Interviewer: The target is the phosphate signaling complex protein PhoU from Tsukamurella ocularis.

Its sequence is: MRSEFHQRLDDLAATLVAMCDVADEAIVAANIAFGDTDLAEAERAVELSGWLTRMQEQAEANVMSLLALQAPVGRDLRQAVTSIHLVGDLVRMGQLAQHIAKVVLRRYPNRTGGAARATLAQMGVLAHELTEATRETLVSHAPESADWIGARDNAMDALAANVFEVLMDGATGVSIPDAVDAVLLSRFYERYGDHAVAVARRIAFQATGRHSEPALNHPKFRAAPLWGSVVLRMTL

The starting minibinder is: DREAYFARRSTRLLRAPLVFGIPLEEIEGYFARRAARGPEPELARRYLERVAREYPGLEGEVARRALEIARR

Predicted complex (target, then binder):
């Protein structure tokens, strides 16, 4: 009974990593769509967000079945409940990538963002980096990944402030439609980063049950990464 | 290595939706569009050809079908 429970927990952990991989590809597609004014990449981001919604339904059903059948307590209960929240954060990341893509679709074939485009591109690179770090945190539970995510989210906030400074500087001559889009895009990237940070923080809480201890030194975050062996078994 | 990076990401995205029951034709269409008109269509095509050649299961079937669709 408990070994079946732990197998189901391992399957759920693999589910979260898979959802993160789809979210990562969605933000990559959204970034290319914005950077290149690329219609096909915008449509790709929308499609991948739709996949995440369907994966969410399956993942939530699996968690509910686990809770109903196994009656977990303590750490195991925390892990199961936390997984529901992680699923939600990962889906939100995909939805935000979709929102970015829809701005591109609405303005196509016109470029948008005006003078803020360079800063917005940097926000996109950072969103992708945060997603990669989130994936590593999901695989390894390494505490240094969680700290890195927090520091990079602070960088996201600084970039968002720079977008605002560029738009409020009258010398830049940004049109109203471009300025509106730049603010929306900046907010979508900022919220994307917030959800990536939330995933990392929930993993730290799941492992310790406490918010106040530095996750860096907790021995439970030293799990071996498994994602590389999956790629090697595919042998390309 | 750009090709290895592409292959890792593509394998993750091939495996994930198969596990969650995303319809095969959607996955096939997704990869077909990558091979036909994505940012790196040659990398996508080479990746799919390798998977089609080396995997007899669902991954190979999806890759074969995606390549057929991309040629249309």
């Amino acid at each position: 009974m408990r070994s079946e429970f732990h197998q189901r927990l391992d399957d759920l952990a693999a589910t979260l990593v898979a959802m993160c991989d789809v979210a990562d590809e969605a933000i990559v597609a959204a970034n290319i769509a914005f950077g290149d004014t690329d219609l096909a990449e915008a449509e790709r981001a929308v499609e991948l967000s739709g996949w995440l919604t369907r994966m969410q339904e399956q993942a939530e059903a699996n968690v509910m079945s686990l809770l109903a059948l196994q009656a977990p307590v303590g750490r195991d209960l925390r892990q199961a409940v936390t997984s529901i929240h992680l699923v939600g954060d990962l889906v939100r990341m995909g939805q935000l990538a979709q929102h970015i893509a829809k701005v591109v679709l609405r303005r196509y074939p016109n470029r948008t963002g005006g003078a803020a485009r360079a800063t917005l591109a940097q926000m996109g690179v950072l969103a992708h980096e945060l997603t990669e770090a989130t994936r590593e945190t999901l695989v390894s539970h390494a505490p240094e990944s969680a700290d890195w995510i927090g520091a990079r989210d602070n960088a996201m906030d600084a970039l968002a402030a720079n977008v605002f400074e560029v738009l409020m500087d009258g010398a830049t001559g940004v049109s109203i439609p471009d300025a509106v889009d730049a603010v929306l895009l900046s907010r979508f990237y900022e919220r994307y980063g917030d959800h990536a940070v939330a995933v990392a923080r929930r993993i730290a809480f799941q492992a310790t049950g406490r918010h106040s201890e530095p996750a860096l030194n907790h021995p439970k975050f030293r799990a071996a990464p498994l994602w590389g062996s999956v790629v090697l078994r595919m042998t390309l | 290595d750009r090709e290895a990076y592409f292959a890792r990401r593509s394998t993750r995205l091939l495996r994930a939706p198969l596990v969650f029951g995303i319809p095969l034709e959607e996955i096939e269409g997704y990869f077909a569009r990558r091979a036909a008109r994505g940012p790196e269509p040659e990398l996508a095509r080479r990746y799919l050809e390798r998977v089609a050649r080396e995997y007899p299961g669902l991954e190979g079937e999806v890759a074969r079908r995606a390549l057929e669709i991309a040629r249309r």

Designer: All structures and effects here are computed, not measured by experiment.

Interviewer: What is the verdict on L14F in the binder: tighter, looser or the same predicted binding?

Designer: About the same. Position 14 is in the binder's first helix, where neither leucine nor phenylalanine keeps a steady contact with the target. The larger ring apparently has nothing to grip, and the starting design remains the current lead.

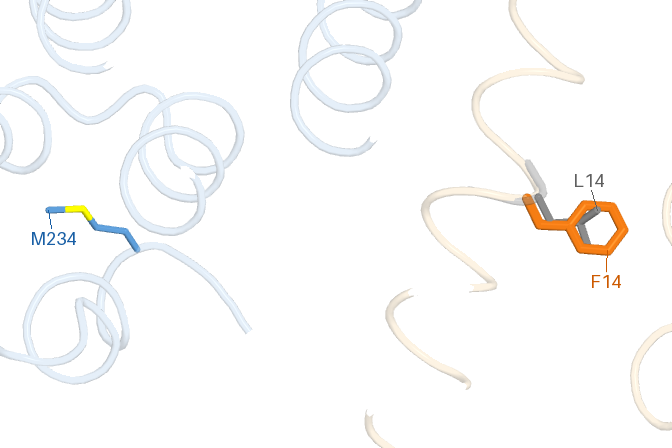
L14F near target M234, with the old side chain in gray, the new one in orange and target residues in blue. Only one of the repeated predictions is pictured each time, with dashes for its possible hydrogen bonds; only those that persist from model to model count as bonds in the text.

Interviewer: Is binding predicted to be tighter or looser after R15E?

Designer: Looser. R15, also in the first helix, rests against target M234. The shorter, negatively charged glutamate loses that contact, the pose shifts, and binder Y30 comes away from target E47. Arginine's long side chain may help steady the arrangement, so it stays.

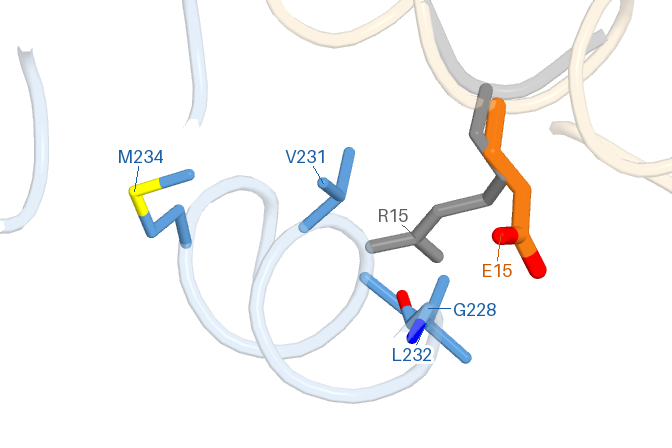
R15E with target G228, V231, L232 and M234.

Interviewer: Does I27L/R33W make the binder stick better in the model?

Designer: No, predicted binding is much worse. Both positions are in the second helix, where I27 lies against target W51 and R33 forms a salt bridge with target E47. The variant has no reliable pose, so its contacts can't be read. Tryptophan cannot supply the charge for that bridge, which is a plausible cost, but leucine also changes the shape offered to W51. Neither edit is kept.

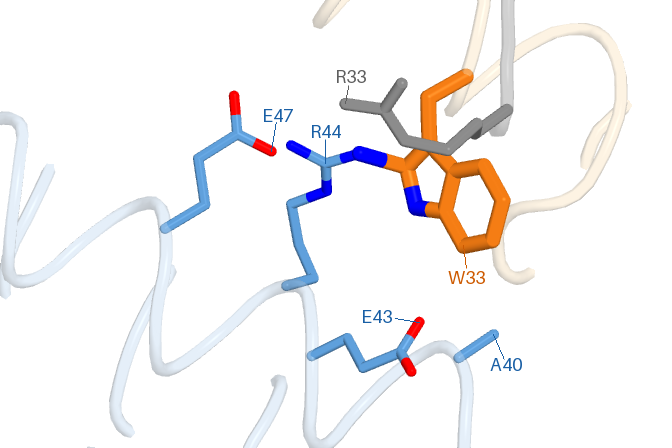
R33W with target A40, E43, R44 and E47.

Interviewer: Is L13S expected to help or hurt?

Designer: It hurts badly. L13 reaches from the first helix to target E25 and W51, and with serine there the model cannot place the binder confidently. A small polar side chain probably leaves a gap where leucine covered nonpolar surface. Leucine stays.

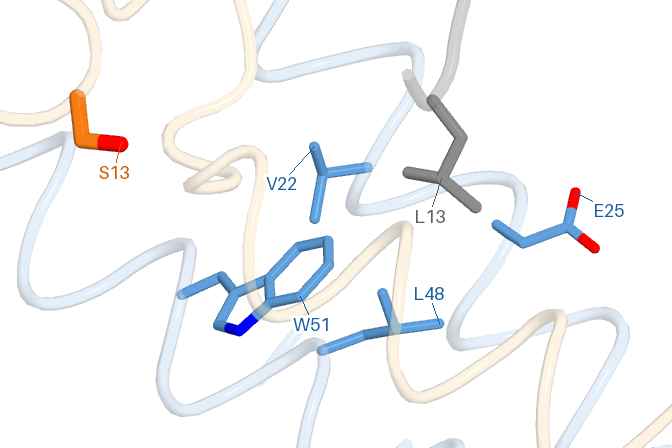
L13S laid onto the earlier design's pose, with target V22, E25, L48 and W51.

Interviewer: How about R15K/I22D/R37Q: tighter, looser or unchanged?

Designer: Much looser, by prediction, and in a different pose. Lysine at 15 keeps the positive charge but loses target M234. I22, in the loop after the first helix, sits against target W51 and R54, while aspartate there holds on to nothing. Loop position 37 has no steady contact before or after. Putting a charge beside a tryptophan face is a likely problem, though the three edits can't be separated. All are dropped.

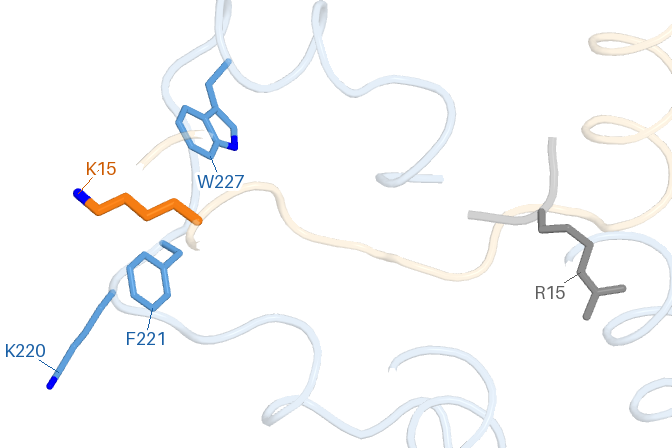
R15K, with the old binder laid onto the new pose, near target K220, F221 and W227.

Interviewer: Tighter or looser in the prediction after E26K/Y30R/Y47W?

Designer: Far looser, with no dependable pose. In the second helix, E26 pairs with target R54, although it also lies near the like charge of target E47. Y30 hydrogen-bonds to target R44 and nestles among R44, E47, L48 and W51. Binder Y47, in the third helix, has no steady contact to begin with. The edits put positive charges near two target arginines and remove a well-surrounded ring, any of which could matter. The current lead is unchanged.

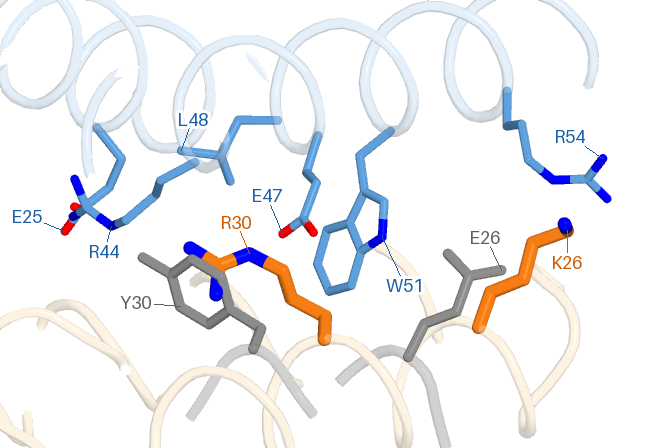
Y30R and E26K with target E25, R44, E47, L48, W51 and R54.

Interviewer: Does S10N/P39A improve predicted binding?

Designer: Yes, it does. Position 10, in the first helix, has no steady target contact as either residue. In the loop after the second helix, P39 leans on target E41. Alanine keeps that contact and adds a backbone hydrogen bond to it, while elsewhere binder F20 loses touch with target Q58. Proline has no backbone NH to donate and alanine does, which could explain the gain, although S10N may contribute. With both edits, this becomes the current lead.

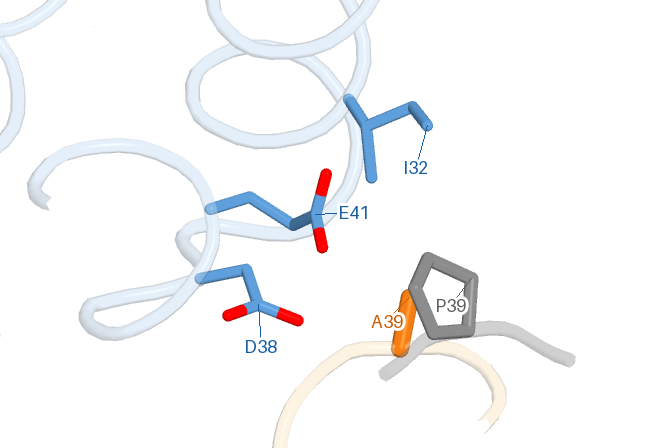
P39A with target I32, D38 and E41.

Interviewer: Does G38I help or hurt in the model?

Designer: It hurts a great deal. G38, in that same loop, only grazes target A40 and E41, and isoleucine adds just a brush with target R44. Meanwhile binder A39 loses both its packing and its hydrogen bond with E41, and binder Y5 loses its hydrogen bond to target H128. Binder F20 regains target Q58, but that is not enough. Glycine may permit a backbone shape that a branched residue resists, so it stays.

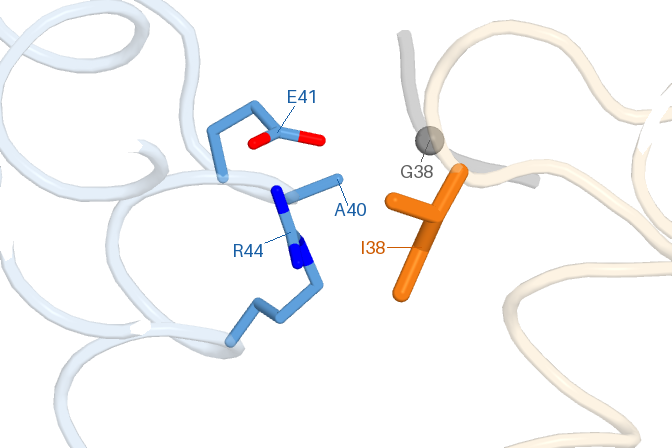
G38I with target A40, E41 and R44.

Interviewer: Your verdict on P56G: tighter, looser or the same?

Designer: Tighter, as computed. Position 56 is in a loop away from the target, and neither residue makes a steady contact. Binder F20 does return to target Q58. Glycine might let the binder settle differently, but the contacts don't really explain the result. P56G joins the current lead.

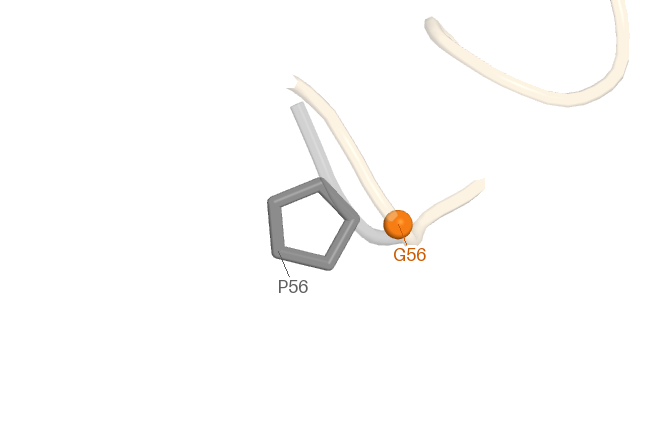
P56G, with no target residue close enough to be drawn.

Interviewer: Should we expect tighter or looser binding after P17T/V19M/A36V?

Designer: Tighter is the prediction. In the first helix, P17 touches target W51 and M55, and threonine retains only W51. V19 has no steady contact, whereas the longer methionine reaches target A14 and A18. Position 36, in the second helix, makes none either way. Binder F20 gains a backbone hydrogen bond to target Q58, while binder I22 loses target R54 and binder I27 loosens from target W51.

Methionine suits a patch of small nonpolar residues, and replacing proline may relax the helix, but no single edit can take the credit. All three go into the current lead.

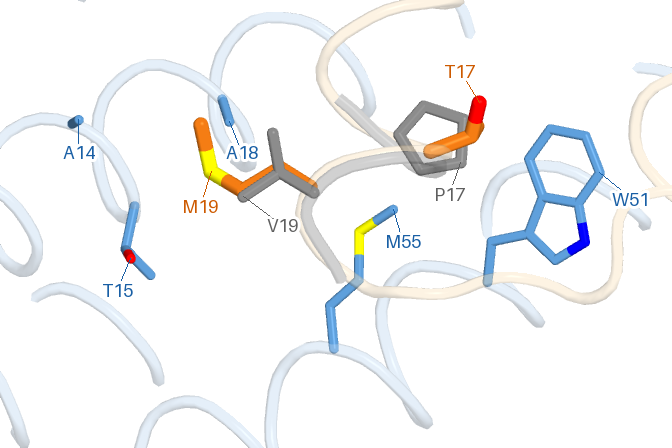
P17T and V19M with target A14, T15, A18, W51 and M55.

Interviewer: Does I27V/R37N give a better predicted hold on the target?

Designer: No, it stays roughly where it is. I27 now only skims target W51, and valine does likewise. R37 has come to rest on target A40, which the shorter asparagine hardly reaches. These look like marginal contacts with little to lose. Neither edit is carried forward.

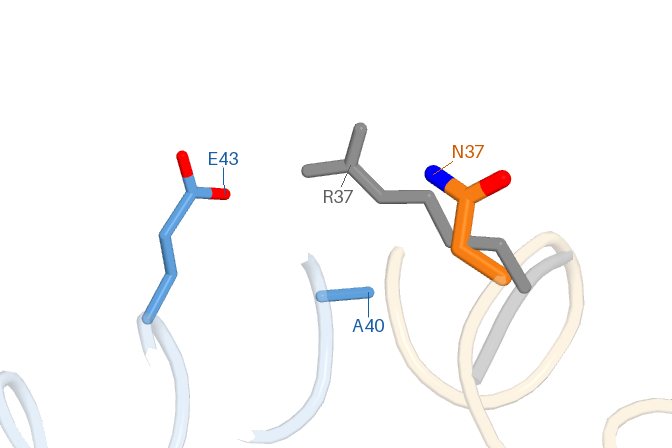
R37N with target A40 and E43.

Interviewer: Would E42P help or hurt?

Designer: Neither, in the prediction. Position 42 is in the third helix and has no steady target contact before or after. Proline often disrupts helices, but it may be tolerated here because it falls near the start of one. The current lead keeps glutamate.

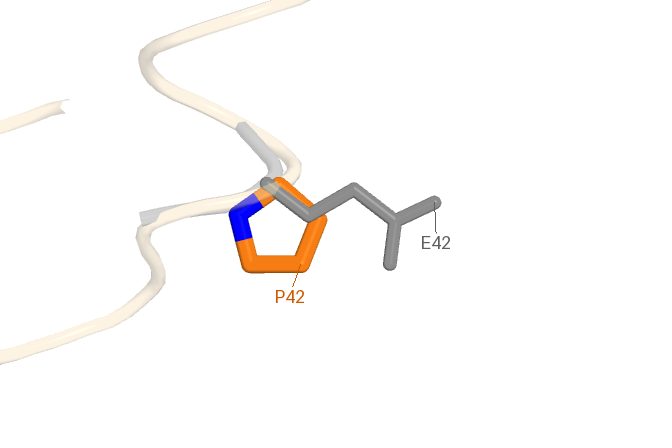
E42P, with no target residue near enough to be shown.

Interviewer: What is the call on R9S/A16R/Y30F: tighter, looser or the same?

Designer: Predicted binding is far looser, and no trustworthy pose emerges. In the current lead, R9 in the first helix forms salt bridges with target D24 and E25, hydrogen-bonds to the D24 backbone and H128, and lies against V28. Serine has neither the reach nor the charge for that. A16, in the same helix, sits against target A18, where arginine may be too bulky. Phenylalanine at 30 keeps the ring but lacks the hydroxyl that could bond to target R44. Each is a possible cause, and none is kept.

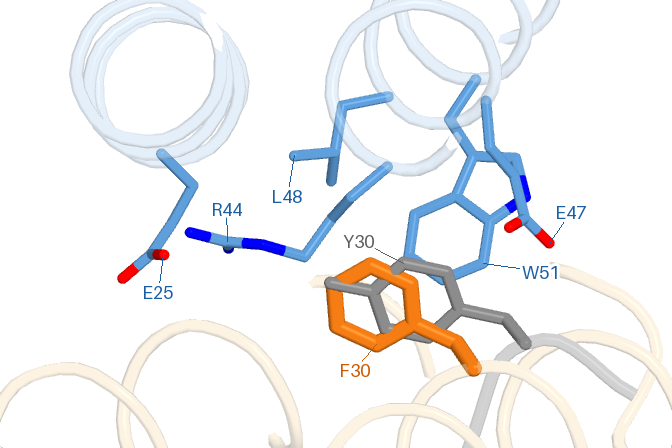
Y30F with target E25, R44, E47, L48 and W51.

Interviewer: Tighter or looser after Y5F/L13F/E26M?

Designer: Much looser, according to the model. Y5, early in the first helix, loses its hydrogen bond to target E132. L13 by now lies against target V22 and L48, and phenylalanine adds E25 and W51 to those. Methionine at 26 still touches target W51 and R54, but gives up glutamate's hydrogen bond to the first and salt bridge with the second. Binder R9 gains a salt bridge with target E132, while binder F20 loses its backbone bond to target Q58 and binder Y30 loses target E47.

Touching more residues need not mean fitting better. The larger ring at 13 may push its neighbours out of place, or the lost polar bonds may be the cost. These edits are dropped.

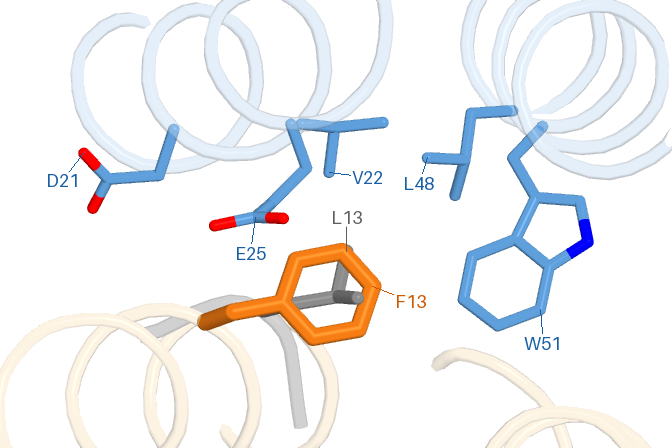
L13F with target D21, V22, E25, L48 and W51.

Interviewer: Is the binder predicted to stick better with T17L/M19F/A39S?

Designer: No, it is about level. Leucine at 17 meets target W51 just as threonine does. Phenylalanine at 19 trades target A14 and A18 for T15, and binder F20 picks up A18. Serine at 39 keeps the packing on target I32 and E41 and the backbone bond to E41, adding another hydrogen bond there.

Against that, binder R9 loses its salt bridge with target D24 and its bond to H128, and comes near the like charge of target R44. Binder Y30 also loses target E47. Gains and losses may cancel, and the current lead stands.

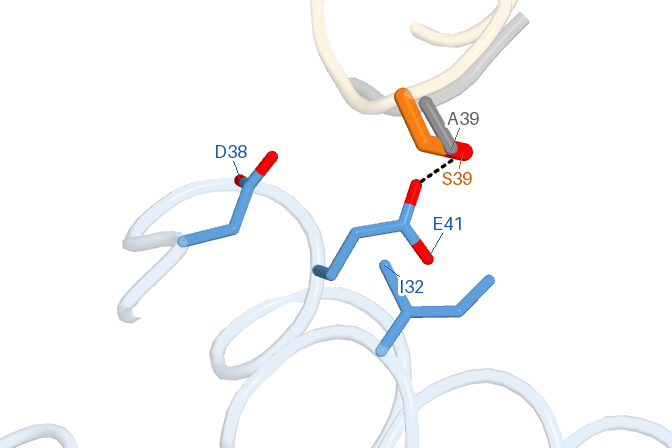
A39S with target I32, D38 and E41.

Interviewer: Does Y5S/R34L/Y47F help or hurt predicted binding?

Designer: Neither, really. Serine at 5 loses the hydrogen bond to target E132. R34, in the second helix, bridges to target E25 but also rests against the positively charged target R44. Leucine keeps the packing while shedding both attraction and repulsion, which may be an even trade. Binder position 47 still makes no steady contact, and binder R9 again loses its links to target D24 and H128.

Since the Y5 bond can go without a clear net cost here, its loss alone probably doesn't explain the previous trial. These edits are not adopted.

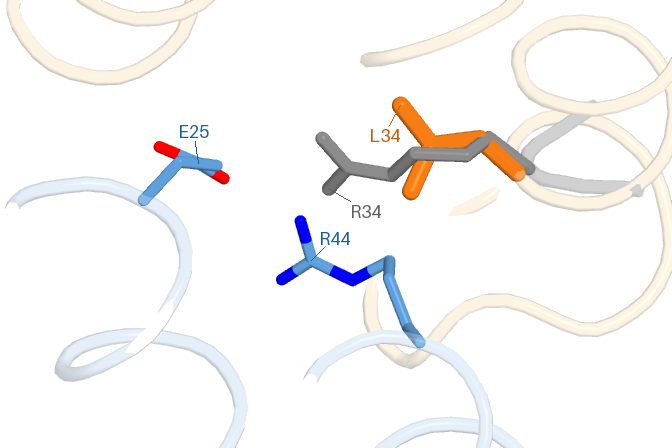
R34L with target E25 and R44.

Interviewer: Which design comes out best overall?

Designer: The one carrying S10N/P17T/V19M/A36V/P39A/P56G. It is predicted to bind far better than the start, with a confidently modelled interface.

Its sequence is: DREAYFARRNTRLLRATLMFGIPLEEIEGYFARRAVRGAEPELARRYLERVAREYGGLEGEVARRALEIARR

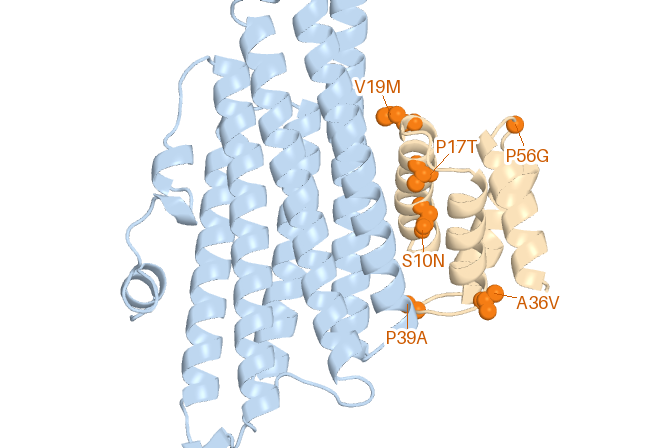
The whole final complex, with the target in pale blue, the binder in pale orange and side chains that differ from the start as orange spheres.

Interviewer: What does this target want from a binder?

Designer: The predictions favor nonpolar cover over its helical face. Binder L13 meets target V22 and L48, T17 and I22 meet target W51, and Y30 lies among target R44, E47, L48 and W51. Binder A16, M19 and F20 extend that cover across target A14, T15, A18, M19, M55 and Q58.

Around it, they favor complementary charges: binder R9 for target D24 and E25, binder E26 for target R54, and binder R33 for target E47. In the loop, they favor glycine at 38 and a small residue with a free backbone NH at 39, facing target E41.

The clearest things to avoid are serine at 13, glutamate at 15 and a bulky branched residue at 38. Changes at 9, 16, 22, 26, 30 and 33 also deserve caution, though those fare badly only in combination with other edits. Positions 14 and 42 accept the substitutions tried, and 17 and 19 appear to allow some variety.